# Edits to a minibinder against a glutathione S-transferase family protein

The target was a glutathione S-transferase family protein from Alphaproteobacteria: MFDLYYAEGTACLAPQVVLERLALPYRLIEIDITKGMHRTPDFLAVNPAGKVPALRLPDGRIMTEAAAICLHLADMTPEGALSPATGHPDRPLFLSGLTFLATAVQPLYKRFYYPERLTTDRRAAAGIRALAVRELEDAWSLVETHLAAHGPFHLGDRPSIVDIYMMMLITWFDPMEELLASRPAIDRCYRHVADWPAARTCLARQGRISIGTG

The starting design was a 67-residue minibinder: MKPWDFFKKNAILRIYLKHVLPYEEELEKAETQEEMEKVLERIAEKEGLVDLLEAFQFEYEYYLANQ

The predicted pose of the binder on its target:
């Protein structure tokens, strides 16, 4: 029913976990980033930005942006409850949490992993990476503070796609074990989500890739 | 550290591991950055890999500068 254009170690993880958790029929269309398949005319016809994930909807339309894909899938399944409804009291905090992860945390990983792509002077790349490390530590400390006060999940006792997205971004942290050891509320949330059958299935496919390429 | 030992431990280069591991015997013999680059260039051409040489150059030079 759905087609997910997919590569290991990318922002495809969270959308796939949502599809699995909601038991939505889908297939993976593998796009090997290391072989440049994301730059081919065939893939650029699907997503002109040349990035994964991309989701083909049942009507044939293409949707992009991992956070938007997760939100759409959750919102279309009213009994699934991975998102509070538009009028729900938790909707503002839910939207803030998802957006913070997608716009404030996720881009820091590009600065950490690929700082040379963010400057025309390669000598500046080390400083860009150093700043990204500091900002990632600060961003995850904000998440820790929130979860410690309001957890185990972002919205309290009920998990949502915010926690799935968080789990994905946690796997991109290098070294992940130090993040978890130093931040017990994040560790608790991560373990809850990562232990779901849906998450275990998707994580097993990741193998030895746990970096934010995209 | 020898270039291949560095390569295996580096988080950014990890996405290439499954493609370069079949060449481990040749990779292990490289003792300098230049020797490693020649091996990686041949592997990238044979396997159709993109960005491998540039990623290795940046990461290894970053590592050497920060020892």
């Amino acid at each position: 029913m759905f087609d997910l254009y997919y590569a290991e170690g990318t922002a495809c993880l969270a959308p796939q976990v949502v599809l699995e958790r909601l038991a939505l029929p889908y297939r993976l269309i593998e796009i090997d980033i290391t072989k440049g398949m994301h730059r081919t005319p065939d893939f650029l016809a699907v997503n002109p930005a040349g990035k994964v994930p991309a989701l083909r909807l049942p009507d044939g339309r293409i949707m992009t942006e991992a956070a938007a894909i997760c939100l759409h899938l959750a919102d279309m399944t009213p009994e699934g409850a991975l998102s509070p409804a538009t009028g729900h009291p938790d909707r503002p905090l839910f939207l803030s949490g998802l957006t913070f992860l997608a716009t404030a945390v996720q881009p820091l990983y590009k600065r950490f992993y690929y700082p040379e792509r963010l400057t025309t002077d390669r000598r500046a790349a080390a400083g860009i990476r150093a700043l990204a490390v500091r900002e990632l530590e600060d961003a995850w400390s904000l998440v820790e503070t929130h979860l410690a006060a309001h957890g185990p999940f972002h919205l309290g006792d009920r998990p949502s796609i915010v926690d799935i997205y968080m789990m994905m971004l946690i796997t991109w942290f290098d070294p992940m074990e130090e993040l978890l050891a130093s931040r017990p509320a994040i560790d608790r949330c991560y373990r809850h989500v990562a232990d779901w059958p849906a998450a275990r299935t998707c994580l097993a496919r990741q193998g030895r890739i746990s970096i934010g390429t995209g | 550290m020898k270039p291949w030992d560095f390569f295996k431990k580096n988080a950014i280069l990890r996405i290439y591991l499954k493609h370069v591991l079949p060449y481990e015997e040749e990779l292990e013999k490289a003792e300098t950055q230049e020797e490693m680059e020649k091996v990686l260039e041949r592997i990238a051409e044979k396997e159709g890999l993109v960005d491998l040489l540039e990623a290795f150059q940046f990461e290894y030079e970053y590592y050497l500068a920060n020892q």

The site combined the target's loop around Thr34 with a helical region including Tyr113, Glu116 and Arg129. The binder met it with its second and fifth helices and the loop spanning its residues 49 to 51.

All structures and binding outcomes here came from a prediction model, not from measurement. Each trial edited the incumbent, the best design so far, and was compared with it.

## Trial 1: Glutamate in place of Gln57

Gln57, in the binder's fifth helix, had no steady contact with the target. With glutamate there, the design was predicted to bind about as well as before, and the edit was dropped. Glu57 formed a salt bridge with the target's Arg122, but such pairs can yield little when they must compete with water.

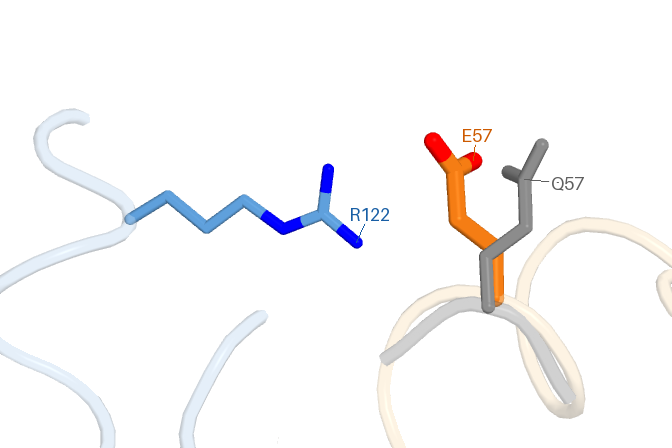
Glutamate in place of Gln57 beside the target's Arg122, with the old side chain gray, the new one orange and the target blue. Only one of the repeated predictions is pictured each time, with dashes for its possible hydrogen bonds; only those that persist from model to model count as bonds in the text.

## Trial 2: Methionine in place of Arg14, isoleucine in place of Val50

The binder's Arg14, in the second helix, grazed the target's Arg208 and Ile209. Its loop residue Val50 made a backbone-to-backbone hydrogen bond with the target's Thr34 and rested against Lys35 and Gly36. The double variant was predicted to bind far worse. It found no reliable pose, so contacts could not explain the loss, and neither edit could be singled out.

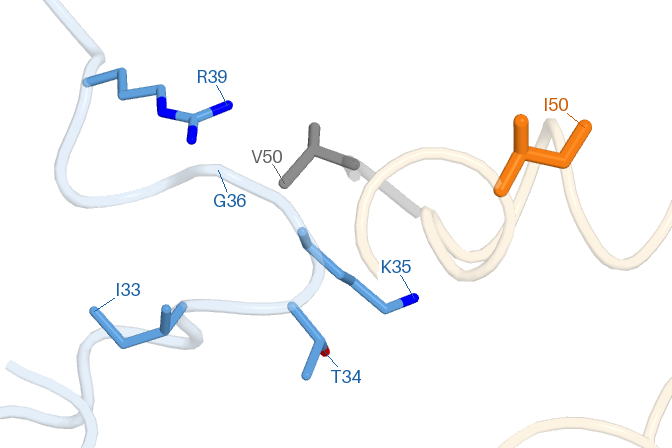
Isoleucine in place of Val50, laid onto the earlier pose near the target's Thr34, Lys35 and Gly36.

## Trial 3: Leucine in place of Arg14

This time only the binder's Arg14, which brushed the target's Arg208 and Ile209, was replaced. Predicted binding was worse. Leu14 did lie against the target's Arg208, but a hydrophobic group may have suited this marginal position less than a long polar one.

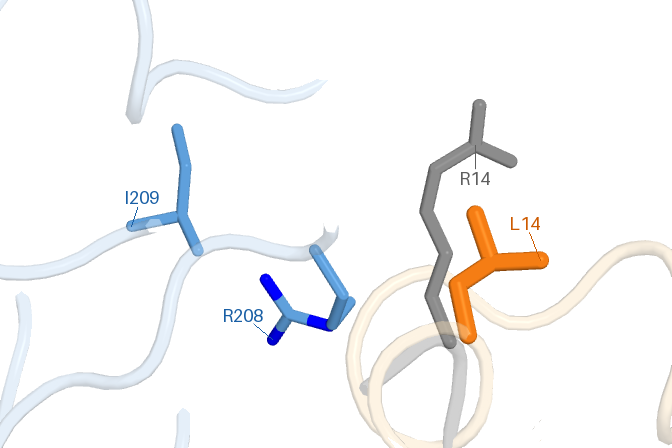
Leucine in place of Arg14, with the target's Arg208 and Ile209.

## Trial 4: Methionine in place of Leu17, glutamate in place of Gln57

Neither Leu17, in the binder's second helix, nor its Gln57 touched the target consistently. The pair of edits was predicted to bind better, and this design became the incumbent. Glu57 again paired with the target's Arg122, while Met17 made no steady contact. Since Glu57 alone had changed little, Met17 or the combination seemed responsible, perhaps through packing within the binder.

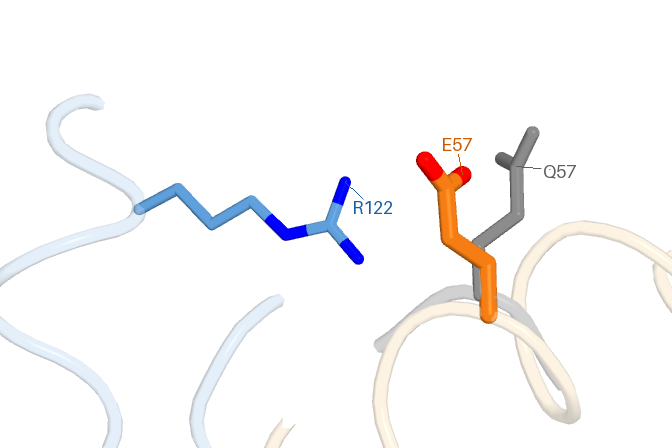
Glutamate in place of Gln57, with the target's Arg122.

## Trial 5: Tryptophan in place of Val50, valine in place of Glu57

The binder's Val50 lay along the target's Thr34, Lys35 and Gly36, and its Glu57 paired with the target's Arg122. The variant was predicted to bind far worse. Trp50 kept the backbone hydrogen bond and also reached the target's Arg39, whereas Val57 lost touch with the target. The binder's Arg14 and Ile15 gained contacts with the target's Arg208 and Ile211, respectively. A bulky ring may have strained the loop, or valine, a poor helix former, may have unsettled the fifth helix.

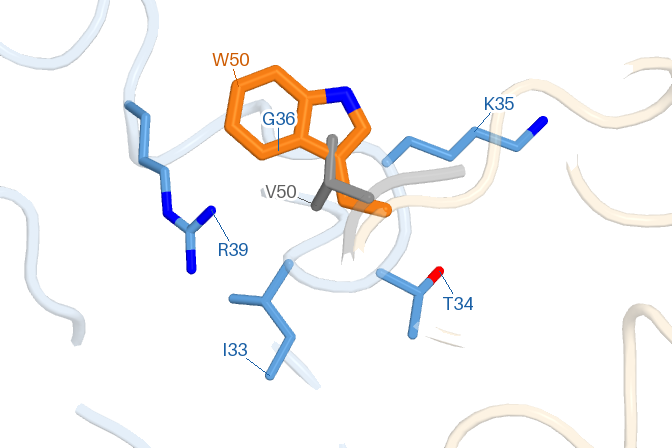
Tryptophan in place of Val50, with the target's Thr34, Lys35, Gly36 and Arg39.

## Trial 6: Lysine in place of Leu49

Leu49, in the binder's loop, nestled against the target's Thr34 and Lys35. Lysine left the design predicted to bind far worse, with no dependable pose. Plausibly the edit removed hydrophobic support for the loop while bringing a positive charge near the target's Lys35.

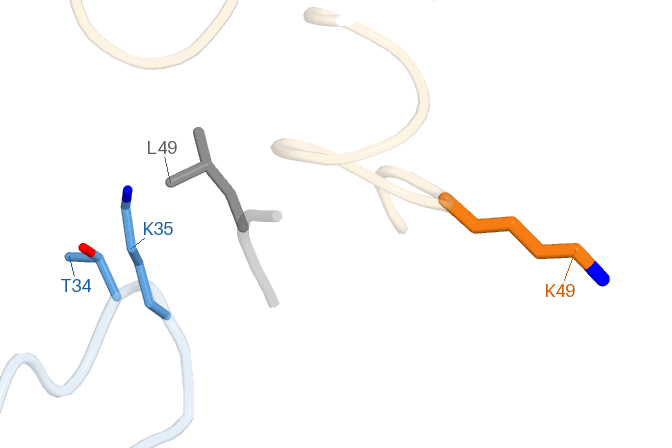
Lysine in place of Leu49, laid onto the earlier pose beside the target's Thr34 and Lys35.

## Trial 7: Arginine in place of Ile12

Ile12, in the binder's second helix, leaned on the target's Tyr113. The arginine variant was predicted to bind better and became the incumbent, retaining Met17 and Glu57. Arg12 lay against the target's Tyr113 and Tyr114, hydrogen-bonded to the Tyr113 backbone and formed a salt bridge with Glu116. The binder's Asp51 also gained a salt bridge with the target's Arg117. Arginine's long stem and charged tip apparently served both packing and polar needs, outweighing the nearby positive charges of the target's Arg117 and Arg129.

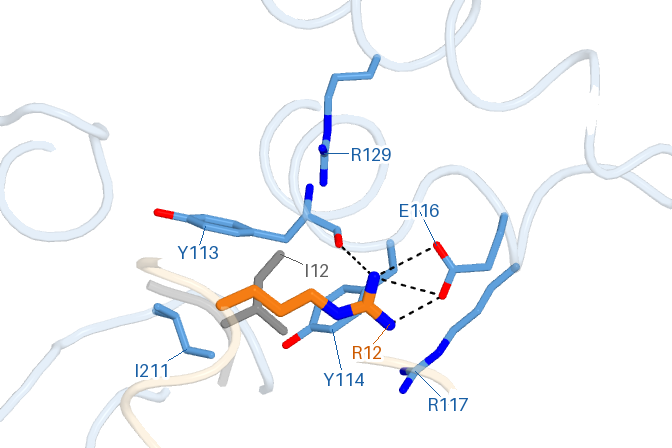
Arginine in place of Ile12, with the target's Tyr113, Tyr114, Glu116, Arg117 and Arg129.

## Trial 8: Glutamine in place of Glu61

Glu61, in the binder's fifth helix, formed a salt bridge with the target's Arg122. Removing its charge left predicted binding about the same, and the incumbent stayed. Gln61 only skimmed that arginine, suggesting that the bridge was dispensable, perhaps because the binder's Glu57 offered another partner.

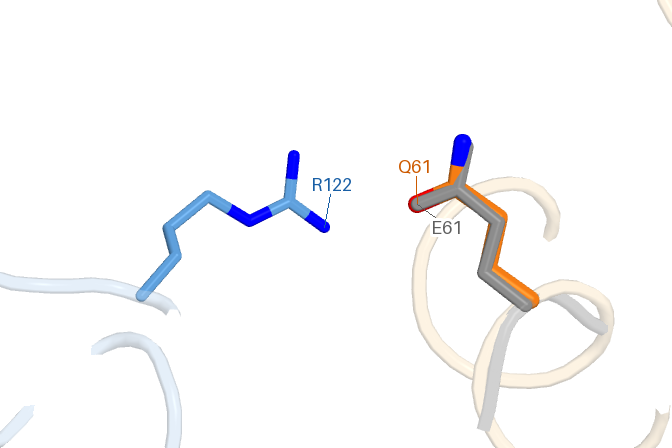
Glutamine in place of Glu61, with the target's Arg122.

## Trial 9: Arginine in place of Ala11

The binder's Ala11, in the second helix, touched the target's Asp174. With arginine, the design was predicted to bind neither appreciably better nor worse, so it was not kept. Arg11 contacted the target's Tyr113 and Asp174 and hydrogen-bonded to the Thr171 backbone. The cost of ordering a flexible side chain may have cancelled these gains.

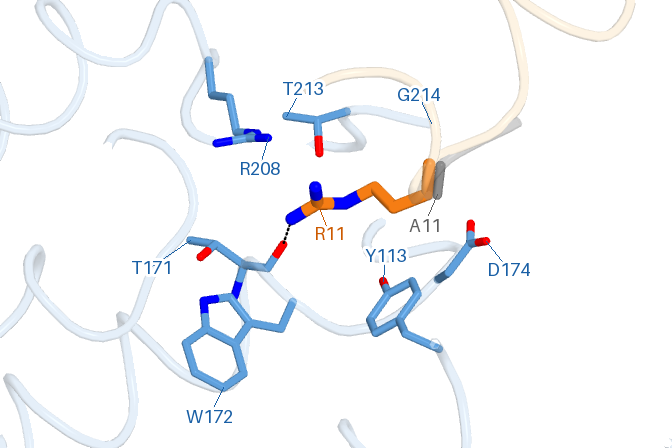
Arginine in place of Ala11, with the target's Tyr113, Thr171 and Asp174.

## Trial 10: Serine in place of Phe58

Phe58, in the binder's fifth helix, covered the target's Pro115, Glu116 and Ala125. The serine variant was predicted to bind worse. Ser58 hydrogen-bonded to the target's Glu116 and Arg129. Elsewhere, the binder's Ile15 reached the target's Ile33 and its Glu54 met the target's Glu116, but its Tyr62 left the target's Ala126. In this pose, the new contacts probably could not replace the ring's broad packing.

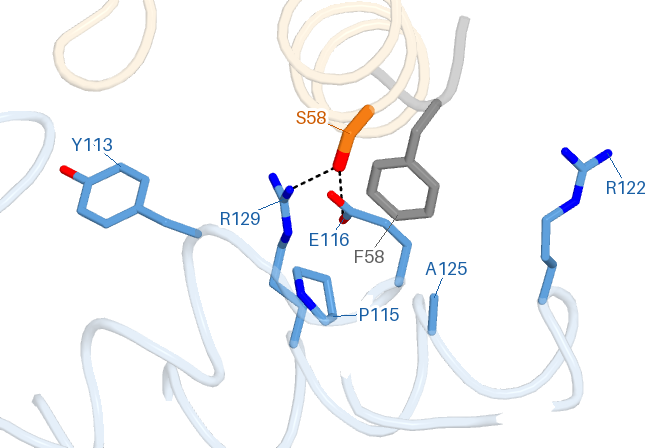
Serine in place of Phe58, with the target's Pro115, Glu116, Ala125 and Arg129.

## Trial 11: Glutamate in place of Val50, aspartate in place of Phe58

These edits put acids at the binder's Val50, against the target's Thr34 loop, and at its Phe58, over the target's Pro115, Glu116 and Ala125. Predicted binding was essentially unchanged, and the incumbent stood.

The pose shifted, however. Glu50 kept the backbone hydrogen bond and formed a salt bridge with the target's Arg39. Asp58 sat near the like charge of the target's Glu116, which lost its bridge to the binder's Arg12. The binder's Ala11 moved from the target's Asp174 to Trp172. Gains and losses may have balanced, but neither edit was tested alone.

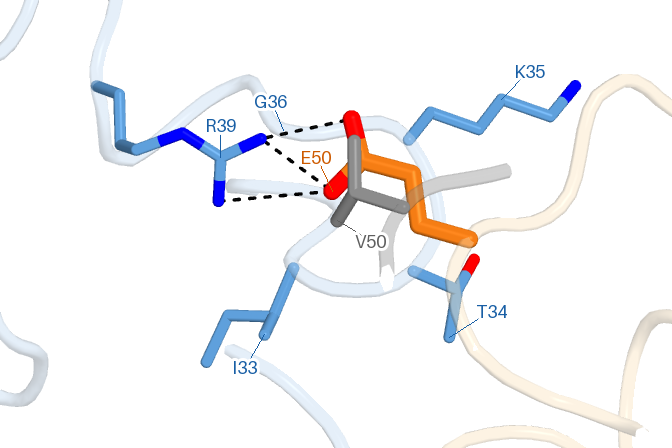
Glutamate in place of Val50, with the target's Thr34, Lys35 and Arg39.

## Trial 12: Tyrosine in place of Glu59

Glu59, in the binder's fifth helix, made a salt bridge with the target's Arg129. Tyrosine there was predicted to bind far worse. Tyr59 hydrogen-bonded to the target's backbone at Phe112 and Tyr113, but the bridge vanished and the binder's Tyr62 lost its contact with the target's Arg129. The acid had probably held that arginine in position, and the larger ring may also have displaced it.

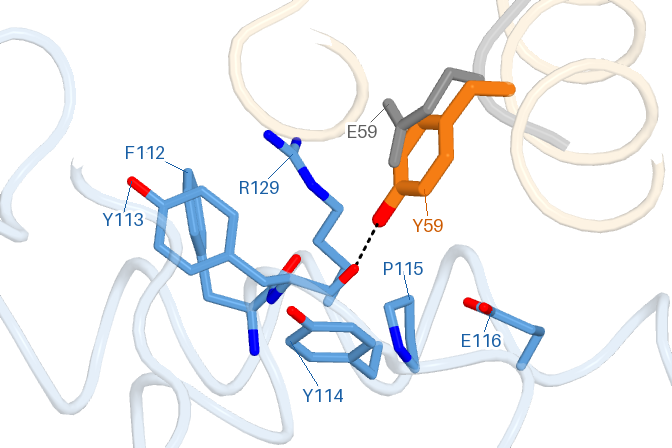
Tyrosine in place of Glu59, with the target's Phe112, Tyr113 and Arg129.

## Trial 13: Aspartate in place of Glu57

This edit shortened the binder's Glu57, a salt-bridge partner of the target's Arg122. The variant was predicted to bind much like the incumbent, which remained. Asp57 made no lasting contact with the target. As in trial 1, this bridge appeared to count for little.

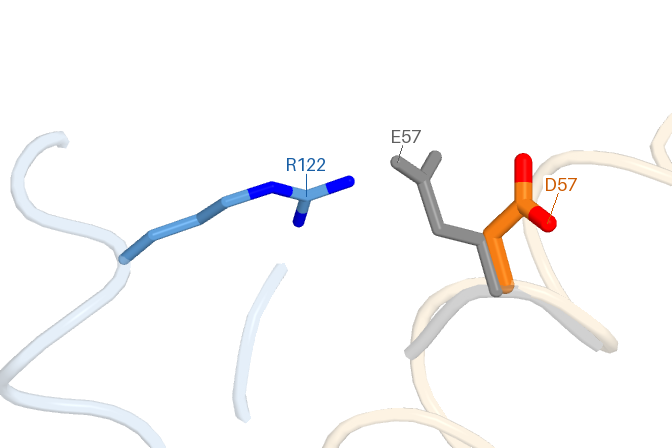
Aspartate in place of Glu57, with the target's Arg122.

## Trial 14: Histidine in place of Arg12

The binder's Arg12 engaged the target's Tyr113, Tyr114 and Glu116. With histidine, predicted binding became far worse. His12 touched the target's Phe112 and Tyr113 and hydrogen-bonded to Arg129, but gave up the Tyr113 backbone bond and the Glu116 bridge. The binder's Asp51 also lost its bridge to the target's Arg117. Shorter and mostly uncharged, histidine seemed unable to sustain this network.

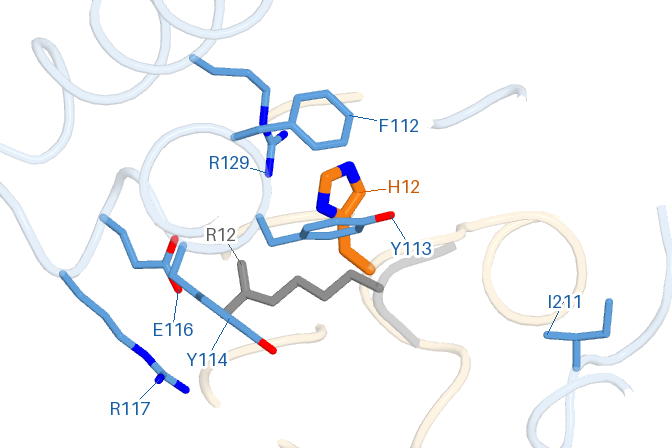
Histidine in place of Arg12, with the target's Phe112, Tyr113, Glu116 and Arg129.

## Trial 15: Aspartate in place of Glu47, leucine in place of Phe58

Glu47, in the binder's fourth helix, made only glancing contact with the target's Lys35, while the binder's Phe58 spanned the target's Pro115, Glu116 and Ala125. Together the edits were predicted to bind worse. Asp47 remained peripheral, and Leu58 touched the target's Glu116 and Arg122. The binder's Tyr62 shifted from the target's Ala126 toward Pro115 and Ala125, and the binder's Asp51 parted from the target's Arg117. Leucine may have filled the ring's space incompletely, though Asp47 could have contributed.

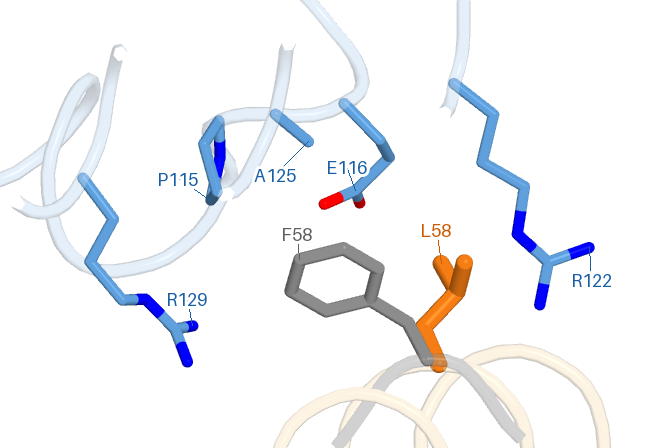
Leucine in place of Phe58, with the target's Pro115, Glu116, Arg122 and Ala125.

## Trial 16: Isoleucine in place of both Ala11 and Arg12

The binder's Ala11 touched the target's Asp174, and its Arg12 engaged the target's Tyr113, Tyr114 and Glu116. This variant was predicted to bind far worse and yielded no trustworthy pose. Reverting to Ile12 removed arginine's polar tip, but earlier designs had docked with Ile12, which implicated Ile11 as well. Since Arg11 had been tolerated, branching near the backbone was a likelier difficulty than size.

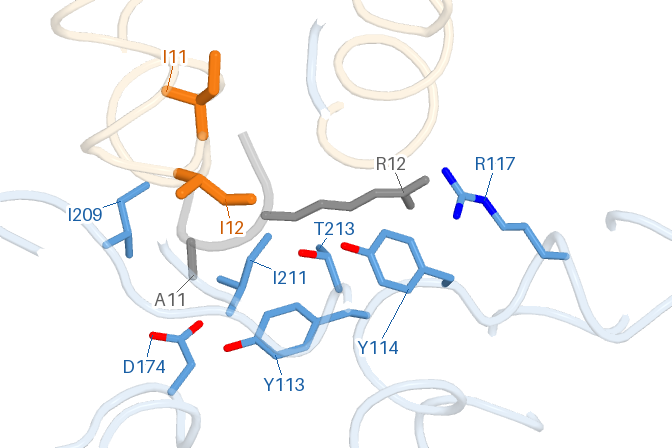
Isoleucine in place of Ala11 and Arg12, laid onto the earlier pose near the target's Tyr113, Tyr114 and Asp174.

## The final design

The best design came from trial 7 and carried arginine in place of Ile12, methionine in place of Leu17 and glutamate in place of Gln57. It was predicted to bind far better than the start, with a confidently modelled interface.

Its sequence was: MKPWDFFKKNARLRIYMKHVLPYEEELEKAETQEEMEKVLERIAEKEGLVDLLEAFEFEYEYYLANQ

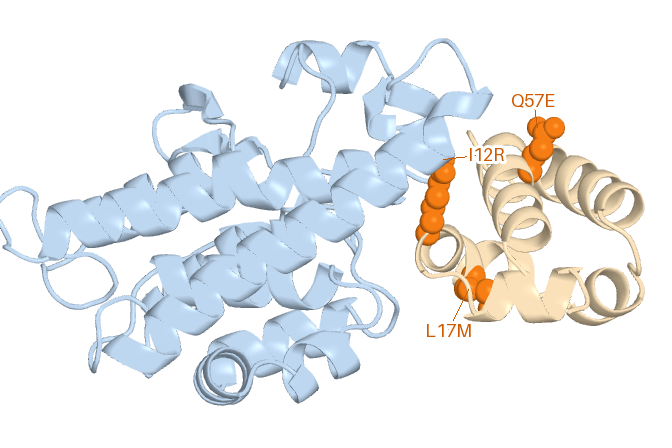
The whole final complex, with the target pale blue, the binder pale orange and side chains that differ from the start as orange spheres.

## What this target wants from a binder

The predictions favored a long, positive side chain at binder position 12, packing against the target's tyrosines while reaching the Tyr113 backbone and Glu116. They also favored an acid at binder position 59, facing the target's Arg129, and an aromatic ring at position 58, although aspartate there was tolerated alongside Glu50 in a shifted pose. Met17 was favored in combination with Glu57, despite making no steady target contact.

At the target's Thr34 loop, the preferred model used the binder's hydrophobic Leu49 and the backbone of Val50. The binder's Ile15, Tyr16 and His19 surrounded that threonine, Asp51 paired with the target's arginines, and Tyr62 lay on the target's Ala126 and Arg129, but these binder positions were never varied.

The predictions disfavored lysine at binder position 49, histidine at 12, tyrosine at 59, serine at 58 and leucine at 14. Isoleucine at 11 and isoleucine or tryptophan at 50 were suspect, though tried only with other edits. Individual salt bridges to the target's Arg122 made little difference, and additional contacts alone did not ensure better predicted binding.